The target, a bacterial gene transfer agent family protein: MANPLKGEIPLTLGSETYKCRLSIDALVRIEDELDKGILELATAIAEAKVRIRTLIVVLRHALRGGGNDFDDKKVGSIIQDVGIVIASTEVAKLLAATLTDNDSEEEVDKKKVVA

The starting design, an 86-residue minibinder: SDEEEELEELERRLRRVREELDEAREEVEKHKGNSEVEKELRSLISAISERIGRFSGLSLEQKKIEIEILEANLEFLKKVIKIFLN

Co-folded model of the target and the binder:
């Protein structure tokens, strides 16, 4: 069960609901792995131009933050089952929720990640 | 009918998204900035605006999905603006 006091959010993908969490450290790792800023990612989602690898990378980090140690193959199969549109929607929700965490240290880190 | 009620709710949510996007656009324009963040914010605003423009042509089932991604993108946009422009 996701605990919002820990920054965890529920993520429903198909028939399963997973605990997820994206810390600011995870966002930095995502940006490094993709060599793209997180705001650029949000724009790609809004334009319906997001790549499947991008969705895999974001979801892998978020699922790991919630205690799910899935590899890229497992995450990819989940995306294939639900489809890119639904997966993109859930990633967009996850990004928005991550910036809602209200810890002062996290707010400083959010400015670093977005910039 | 239930479908008519769903459509009315979706249109109300869309109007709210459109209004809040306009407010976000005005906020970004007030800053008159050239920073990379401000350029990326304008790109996201434009992308959301174009997606809103395609909403009326969607089926009911597509609208149910589409409204959620519009709302999520808008919420993310507003939070980035709050962090970096306020």
């Amino acid at each position: 069960m996701a605990n919002p006091l820990k920054g965890e959010i529920p993520l429903t993908l198909g028939s399963e609901t997973y605990k997820c969490r994206l810390s600011i450290d995870a966002l930095v790792r995502i940006e490094d792995e993709l060599d793209k800023g997180i705001l650029e990612l949000a724009t790609a989602i809004a334009e319906a131009k997001v790549r499947i690898r991008t969705l895999i990378v974001v979801l892998r980090h978020a699922l790991r933050g919630g205690g799910n140690d899935f590899d890229d193959k497992k995450v990819g199969s989940i995306i294939q089952d639900v489809g890119i549109v639904i997966a993109s929607t859930e990633v967009a929700k996850l990004l928005a929720a991550t910036l809602t965490d209200n810890d002062s240290e996290e707010e400083v880190d959010k400015k670093k990640v977005v910039a | 009918s239930d479908e008519e009620e769903e459509l009315e709710e979706l249109e109300r949510r869309l109007r709210r998204v459109r209004e809040e996007l306009d407010e976000a656009r005005e906020e970004v324009e007030k800053h008159k900035g050239n920073s990379e963040v401000e350029k990326e914010l304008r790109s996201l605003i434009s992308a959301i605006s174009e997606r809103i423009g395609r909403f009326s042509g969607l089926s009911l089932e597509q609208k149910k999905i589409e409204i959620e991604i519009l709302e999520a993108n808008l919420e993310f946009l507003k939070k980035v603006i709050k962090i970096f422009l306020n």

The site is mostly helical. Target residues Ile38, Leu39, Ala42, Leu95, Ala96 and Leu99 form a nonpolar patch around binder Phe76, while target Glu47, Glu90, Lys93, Lys110 and Lys111 add charge to the site. The binder's second helix lies along target residues 39 to 47, and its third runs from target Ser88 toward Ala115. All structures here are computed, and every binding outcome comes from a predicted interface score rather than a measurement.

## Variant 1

Leu41→Val/Asn73→Met/Phe76→Tyr/Phe84→Glu gives a far poorer predicted binder than the starting design. Originally, Leu41 meets target Leu39, Asn73 meets target Ala46, and Phe84 rests on target Lys111, Val114 and Ala115. The variant cannot be placed reliably, so its contacts are unknown. Tyr76 may bury a hydroxyl in the nonpolar patch, and Glu84 trades a ring for a charge, but no single substitution can be blamed.

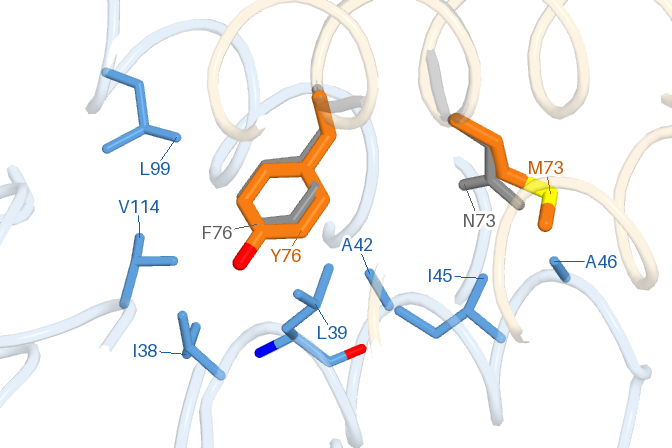
Phe76→Tyr and Asn73→Met overlaid on the earlier pose near target Leu39, Ala46 and Leu99, with old side chains gray, new ones orange and target residues blue. Only one of the repeated predictions is pictured each time, with dashes for its possible hydrogen bonds; a bond that most other predictions lack is treated as absent in the text.

## Variant 2

With Ser43→Asp/Glu68→Arg/Ile69→Ser/Glu75→Gln, the modelled interface deteriorates sharply. In the starting design, Glu68 forms a salt bridge with target Lys93, and Ile69 covers target Ile45, Ser88 and Thr89. No dependable arrangement emerges for the variant. Plausibly, arginine repels the lysine and serine is too small and polar to replace isoleucine.

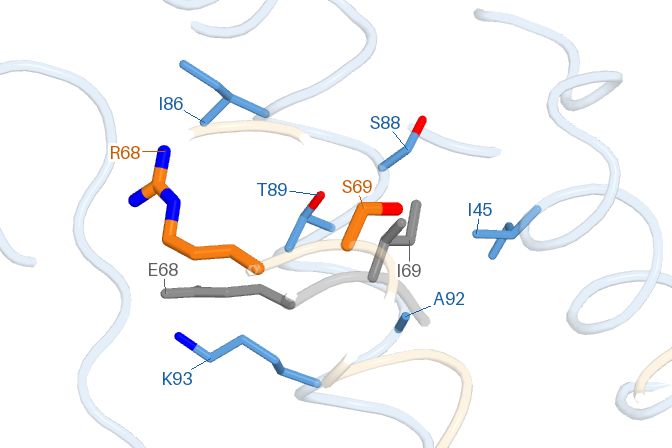
Ile69→Ser and Glu68→Arg with target Ile45, Ser88, Thr89 and Lys93.

## Variant 3

Leu14→Phe/Glu40→Lys/Arg42→Glu/Ser43→Asp is predicted to be beneficial, and all four substitutions carry forward. Binder positions 14 and 42 make no consistent contact with the target. Lys40 lies against target Leu39 as the glutamate did, and Asp43, like the serine, only grazes target Thr43.

Elsewhere, binder Arg51 gains packing against target Ala46 but loses a hydrogen bond to the target's Ile45 backbone. Binder Ile83 reaches target Leu99, and binder Glu68 is no longer near the like charge of target Glu90, although that proximity returns in later models. These shifts neither clearly explain the gain nor single out a substitution.

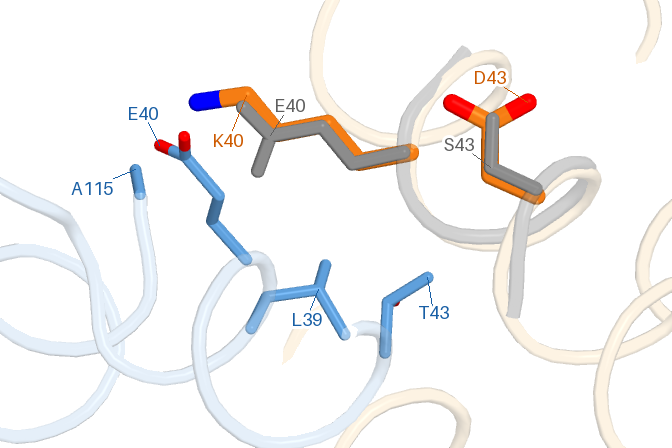
Binder Glu40→Lys and Ser43→Asp with target Leu39, Glu40 and Thr43.

## Variant 4

Val80→Asp is computed to be strongly unfavorable relative to variant 3, the best design so far. Val80, on the third helix, contacts target Val114, and with aspartate the model finds no convincing placement. The likely cost is stripping water from a carboxylate in nonpolar surroundings.

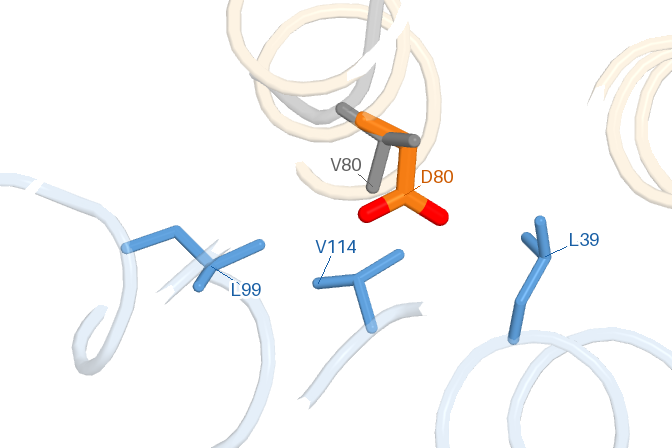
Val80→Asp overlaid on the earlier pose near target Leu39, Leu99 and Val114.

## Variant 5

Ile69→Met yields a better predicted binder, which becomes the best design so far. Methionine meets the same target residues as isoleucine, namely Ile45, Ser88 and Thr89, while binder Asn73 loses its packing against target Ala46. The longer, unbranched side chain may fit this surface more comfortably, though the contacts alone do not show why.

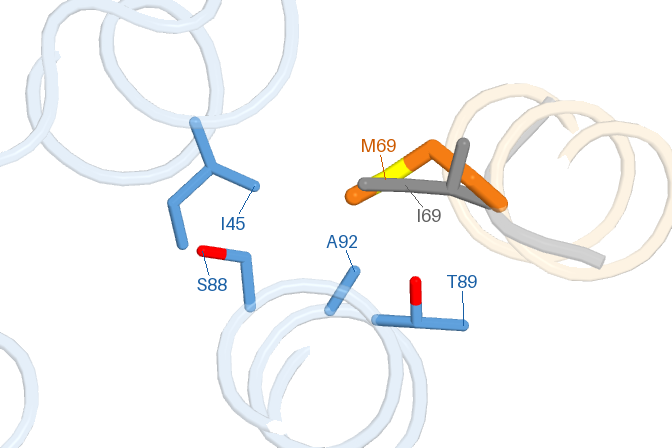
Ile69→Met with target Ile45, Ser88, Thr89 and Ala92.

## Variant 6

Ile65→Tyr is predicted to be neutral and is not kept. Ile65, on the third helix, only brushes target Val85 and Thr89. Tyrosine settles against target Ile86, and binder Ile83 gains a backbone hydrogen bond to target Lys111. Added contacts at the rim need not improve a design.

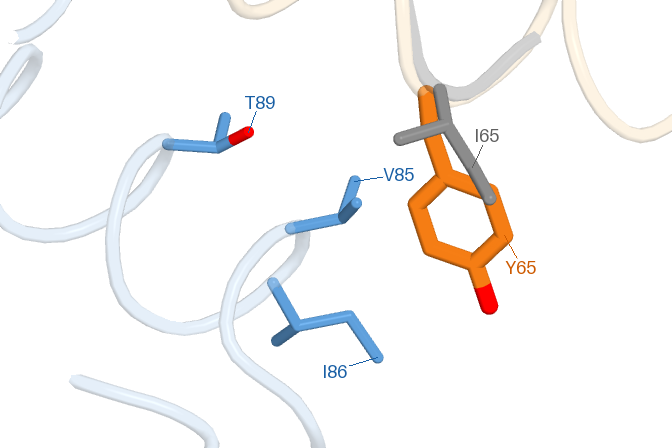
Ile65→Tyr with target Val85, Ile86 and Thr89.

## Variant 7

Leu44→Trp/Ala47→Glu/Glu68→Lys/Phe76→Leu is far inferior by the score. Without a trustworthy model of the variant, the old contacts suggest several causes. Tryptophan may crowd target Leu39 and Thr43, and the new glutamate would face the target's own Glu47. Lys68 would forfeit the salt bridge to target Lys93, while Leu76 would fill less of the nonpolar patch.

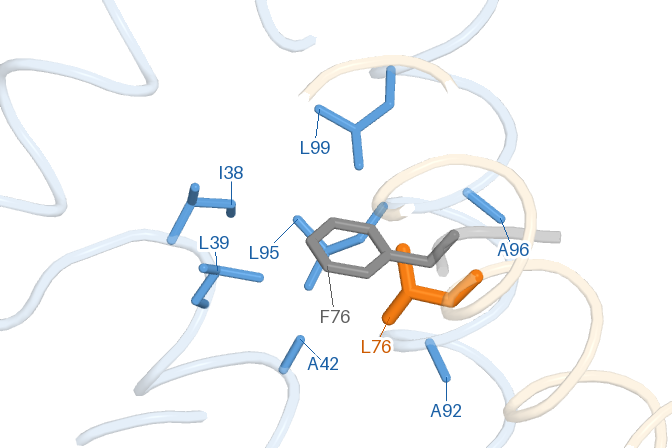
Phe76→Leu with target Ile38, Leu39, Ala42, Leu95, Ala96 and Leu99.

## Variant 8

Asp43→Ser/Leu44→Val/Glu68→His/Val80→Phe is predicted to be highly deleterious, and the binder's position becomes uncertain. Valine may fall short of target Leu39 and Thr43, mostly uncharged histidine is a weak partner for target Lys93, and phenylalanine may be too bulky beside target Val114. These effects cannot be separated from one another or from the reversion at position 43.

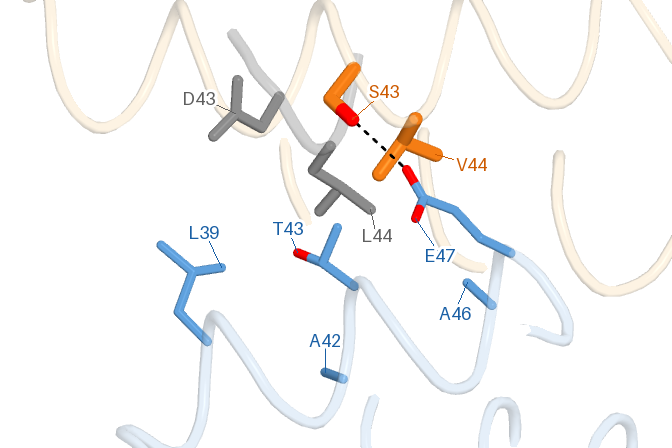
Leu44→Val and Asp43→Ser with target Leu39, Ala42 and Thr43.

## Variant 9

Glu68→Asp/Ala72→Lys/Glu75→Pro/Phe76→Met makes a much poorer predicted binder, with no well-defined complex. Ala72 normally sits against target Ala92 and Lys93, where a lysine could bring both crowding and repulsion. Proline, replacing a glutamate that rests on target Ala96, could distort the third helix just where the Phe76 ring is also lost.

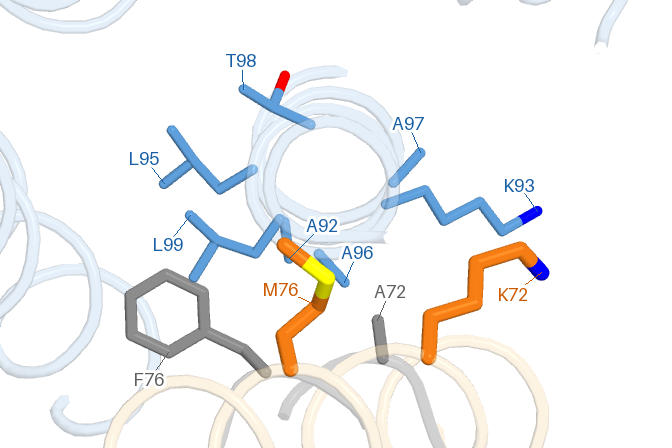
Phe76→Met and Ala72→Lys overlaid on the earlier pose near target Ala92, Lys93, Ala96 and Leu99.

## Variant 10

With Arg51→Met, the modelled interface deteriorates greatly. Arg51, on the second helix, both lies against target Ala46 and hydrogen-bonds to its backbone. Methionine keeps the packing but cannot donate that bond. New contacts from binder Leu44 to target Ala42 and from binder Asn73 to target Ala46 do not compensate, which suggests that arginine's hydrogen bond, and perhaps its charge, matters.

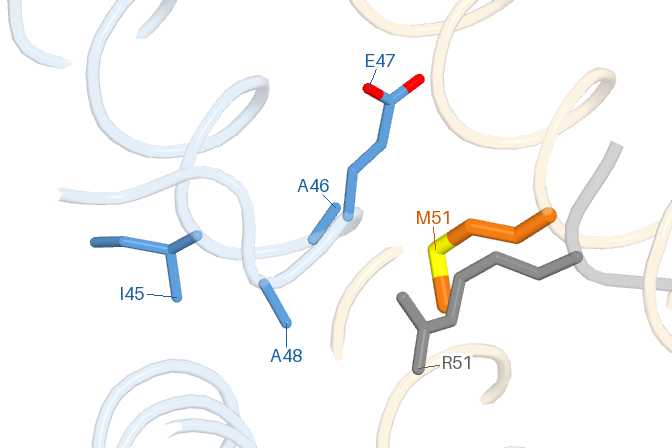
Arg51→Met with target Ile45, Ala46, Glu47 and Ala48.

## Variant 11

Ile67→Val leaves the score essentially unchanged, so isoleucine stays. Neither side chain consistently reaches the target from this third-helix position. Binder Glu68 loses its packing against target Lys93 but retains the salt bridge.

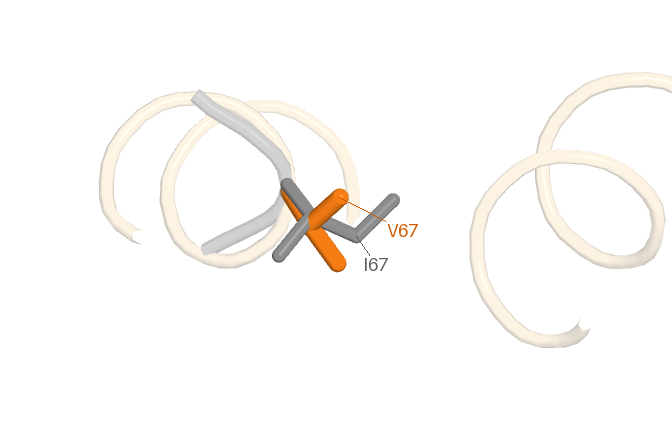
Ile67→Val, with no target residue near enough to draw.

## Variant 12

Lys40→Ile/Leu41→Gln/Met69→Glu/Phe84→Asp is computed to be very unfavorable. Leu41, Met69 and Phe84 ordinarily offer nonpolar surface to target Leu39, Ile45 and Val114, respectively. Their polar or charged replacements probably suit those partners poorly, although the variant's placement is too uncertain to confirm this.

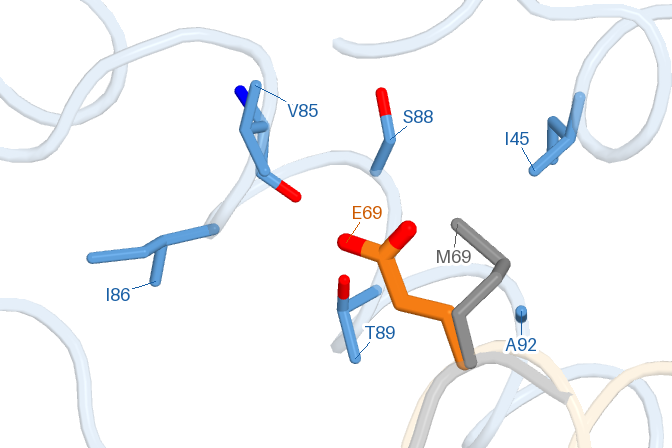
Met69→Glu overlaid on the earlier pose near target Ile45, Ser88 and Thr89.

## Variant 13

Ile65→Leu is about equal by the score to the best design so far and is not adopted. A glancing contact with target Val85 and Thr89 gives way to one with target Ile86. As with tyrosine, the position appears to contribute little.

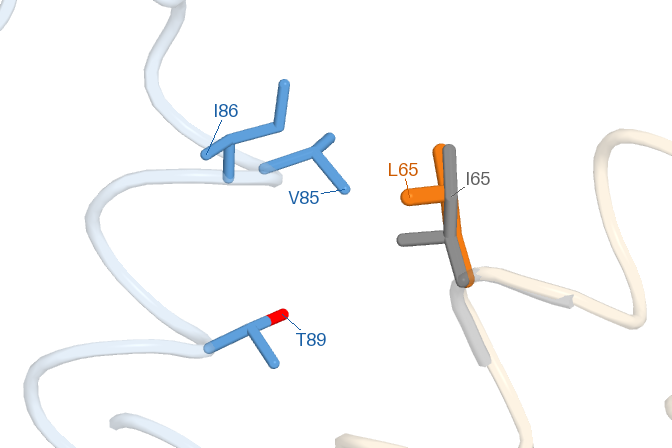
Ile65→Leu with target Val85, Ile86 and Thr89.

## Variant 14

Leu41→Val/Ile65→Val/Ile83→Met/Phe84→Leu is computed to be neutral, and none of it carries forward. Val41 barely reaches target Leu39, and Val65 remains peripheral. Met83 exchanges target Lys110 for Val114, which Leu84 gives up, while binder Val80 shifts from target Val114 to Leu39. These nonpolar side chains seem able to cover for one another. Leu41→Val thus looks unlikely to explain variant 1 alone.

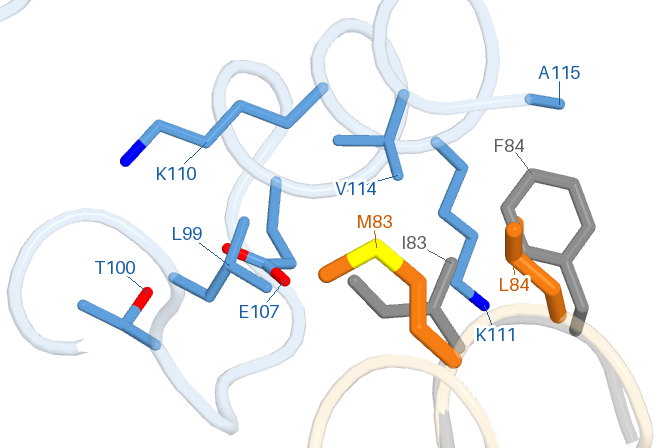
Ile83→Met and Phe84→Leu with target Leu99, Lys110, Lys111, Val114 and Ala115.

## Variant 15

With Phe84→Trp, predicted binding holds steady, and phenylalanine is retained. Tryptophan keeps none of the old contacts with target Lys111, Val114 and Ala115. Meanwhile, target Leu39 gains contact with binder Val80 and loses it with binder Leu44. Packing at position 84, near the binder's end, appears dispensable.

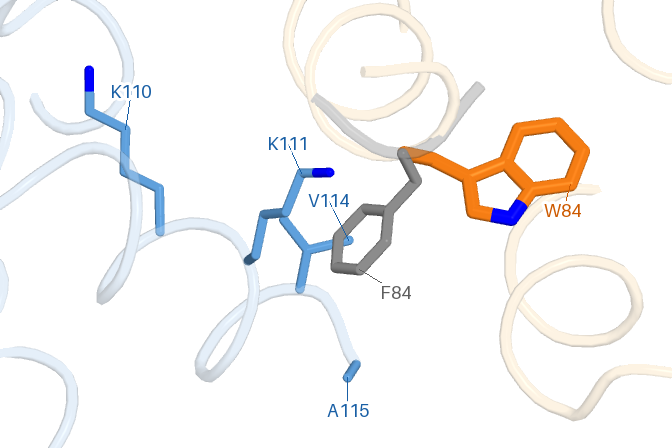
Phe84→Trp with target Lys110, Lys111, Val114 and Ala115.

## Variant 16

Leu44→Lys is predicted to be severely deleterious. Leucine, on the second helix, lies across target Leu39 and Thr43, whereas the lysine variant has no reliable docking position. Lysine has a hydrocarbon stem, but its charged tip is probably costly to bury here.

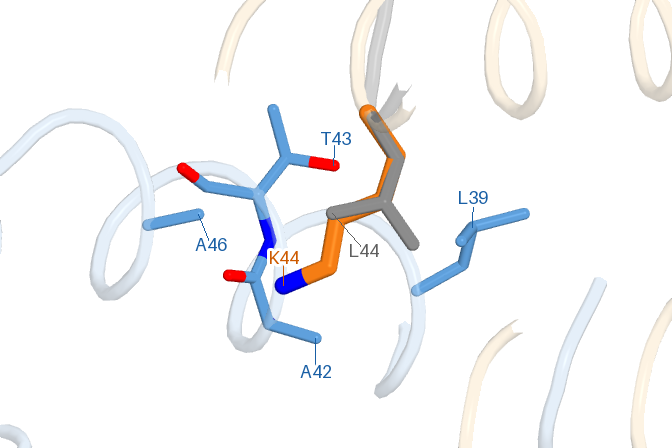
Leu44→Lys overlaid on the earlier pose near target Leu39, Ala42, Thr43 and Ala46.

## Variant 17

Lys40→Gln/Ala47→Pro/Arg51→Gln/Asn73→Gly is greatly inferior by the score, and its contacts cannot be assigned. Proline may disrupt the second helix where Ala47 meets target Ala46 and Glu47, and glycine may loosen the third. Gln51 may also be too short to reach the backbone of target Ala46.

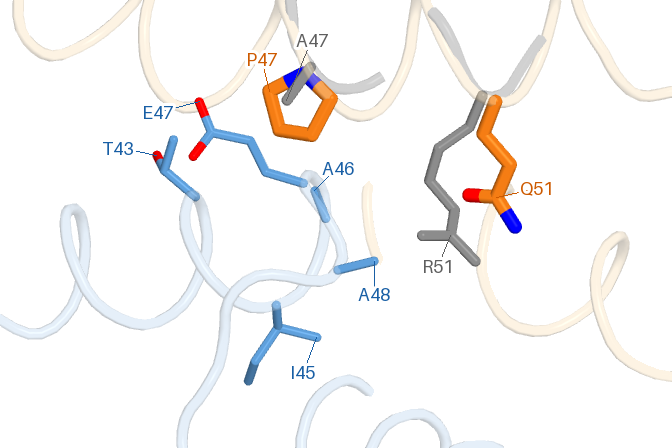
Ala47→Pro and Arg51→Gln overlaid on the earlier pose near target Ile45, Ala46 and Glu47.

## What the predictions favor

The best design overall is variant 5, a far better predicted binder than the start. It carries Leu14→Phe/Glu40→Lys/Arg42→Glu/Ser43→Asp/Ile69→Met.

Its sequence: SDEEEELEELERRFRRVREELDEAREEVEKHKGNSEVEKKLEDLISAISERIGRFSGLSLEQKKIEIEMLEANLEFLKKVIKIFLN

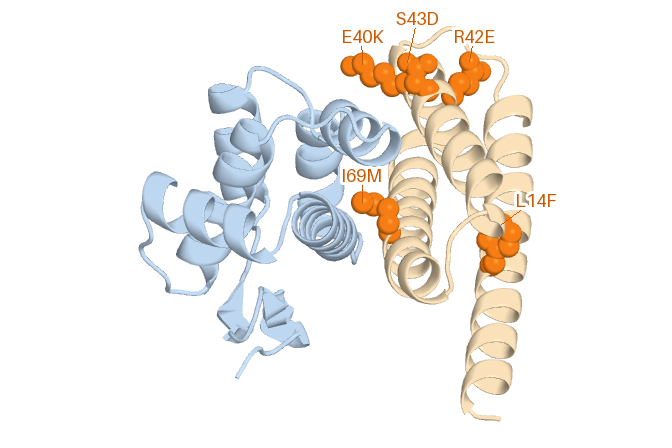
The final complex, with the target pale blue, the binder pale orange and the substituted side chains as orange spheres.

The predictions favor a nonpolar binder face supported by a few polar contacts. Single substitutions give the firmest evidence, supporting nonpolar Leu44 and Val80, methionine over isoleucine at 69, and Arg51 with its hydrogen bond to the target backbone.

The models also place binder Phe76 in the nonpolar patch, small alanines at 47 and 72, and Glu68 opposite target Lys93, but these change only in combinations. Binder Lys79, which hydrogen-bonds to target Thr100 and the Ala96 backbone, is untested. Binder positions 41, 65, 67, 83 and 84 tolerate some nonpolar or aromatic alternatives without predicted gain.

Above all, the predictions argue against burying charge at binder positions 44 and 80 or removing the hydrogen-bond donor at 51. Less directly, they disfavor polar residues at 69 and proline within either contacting helix.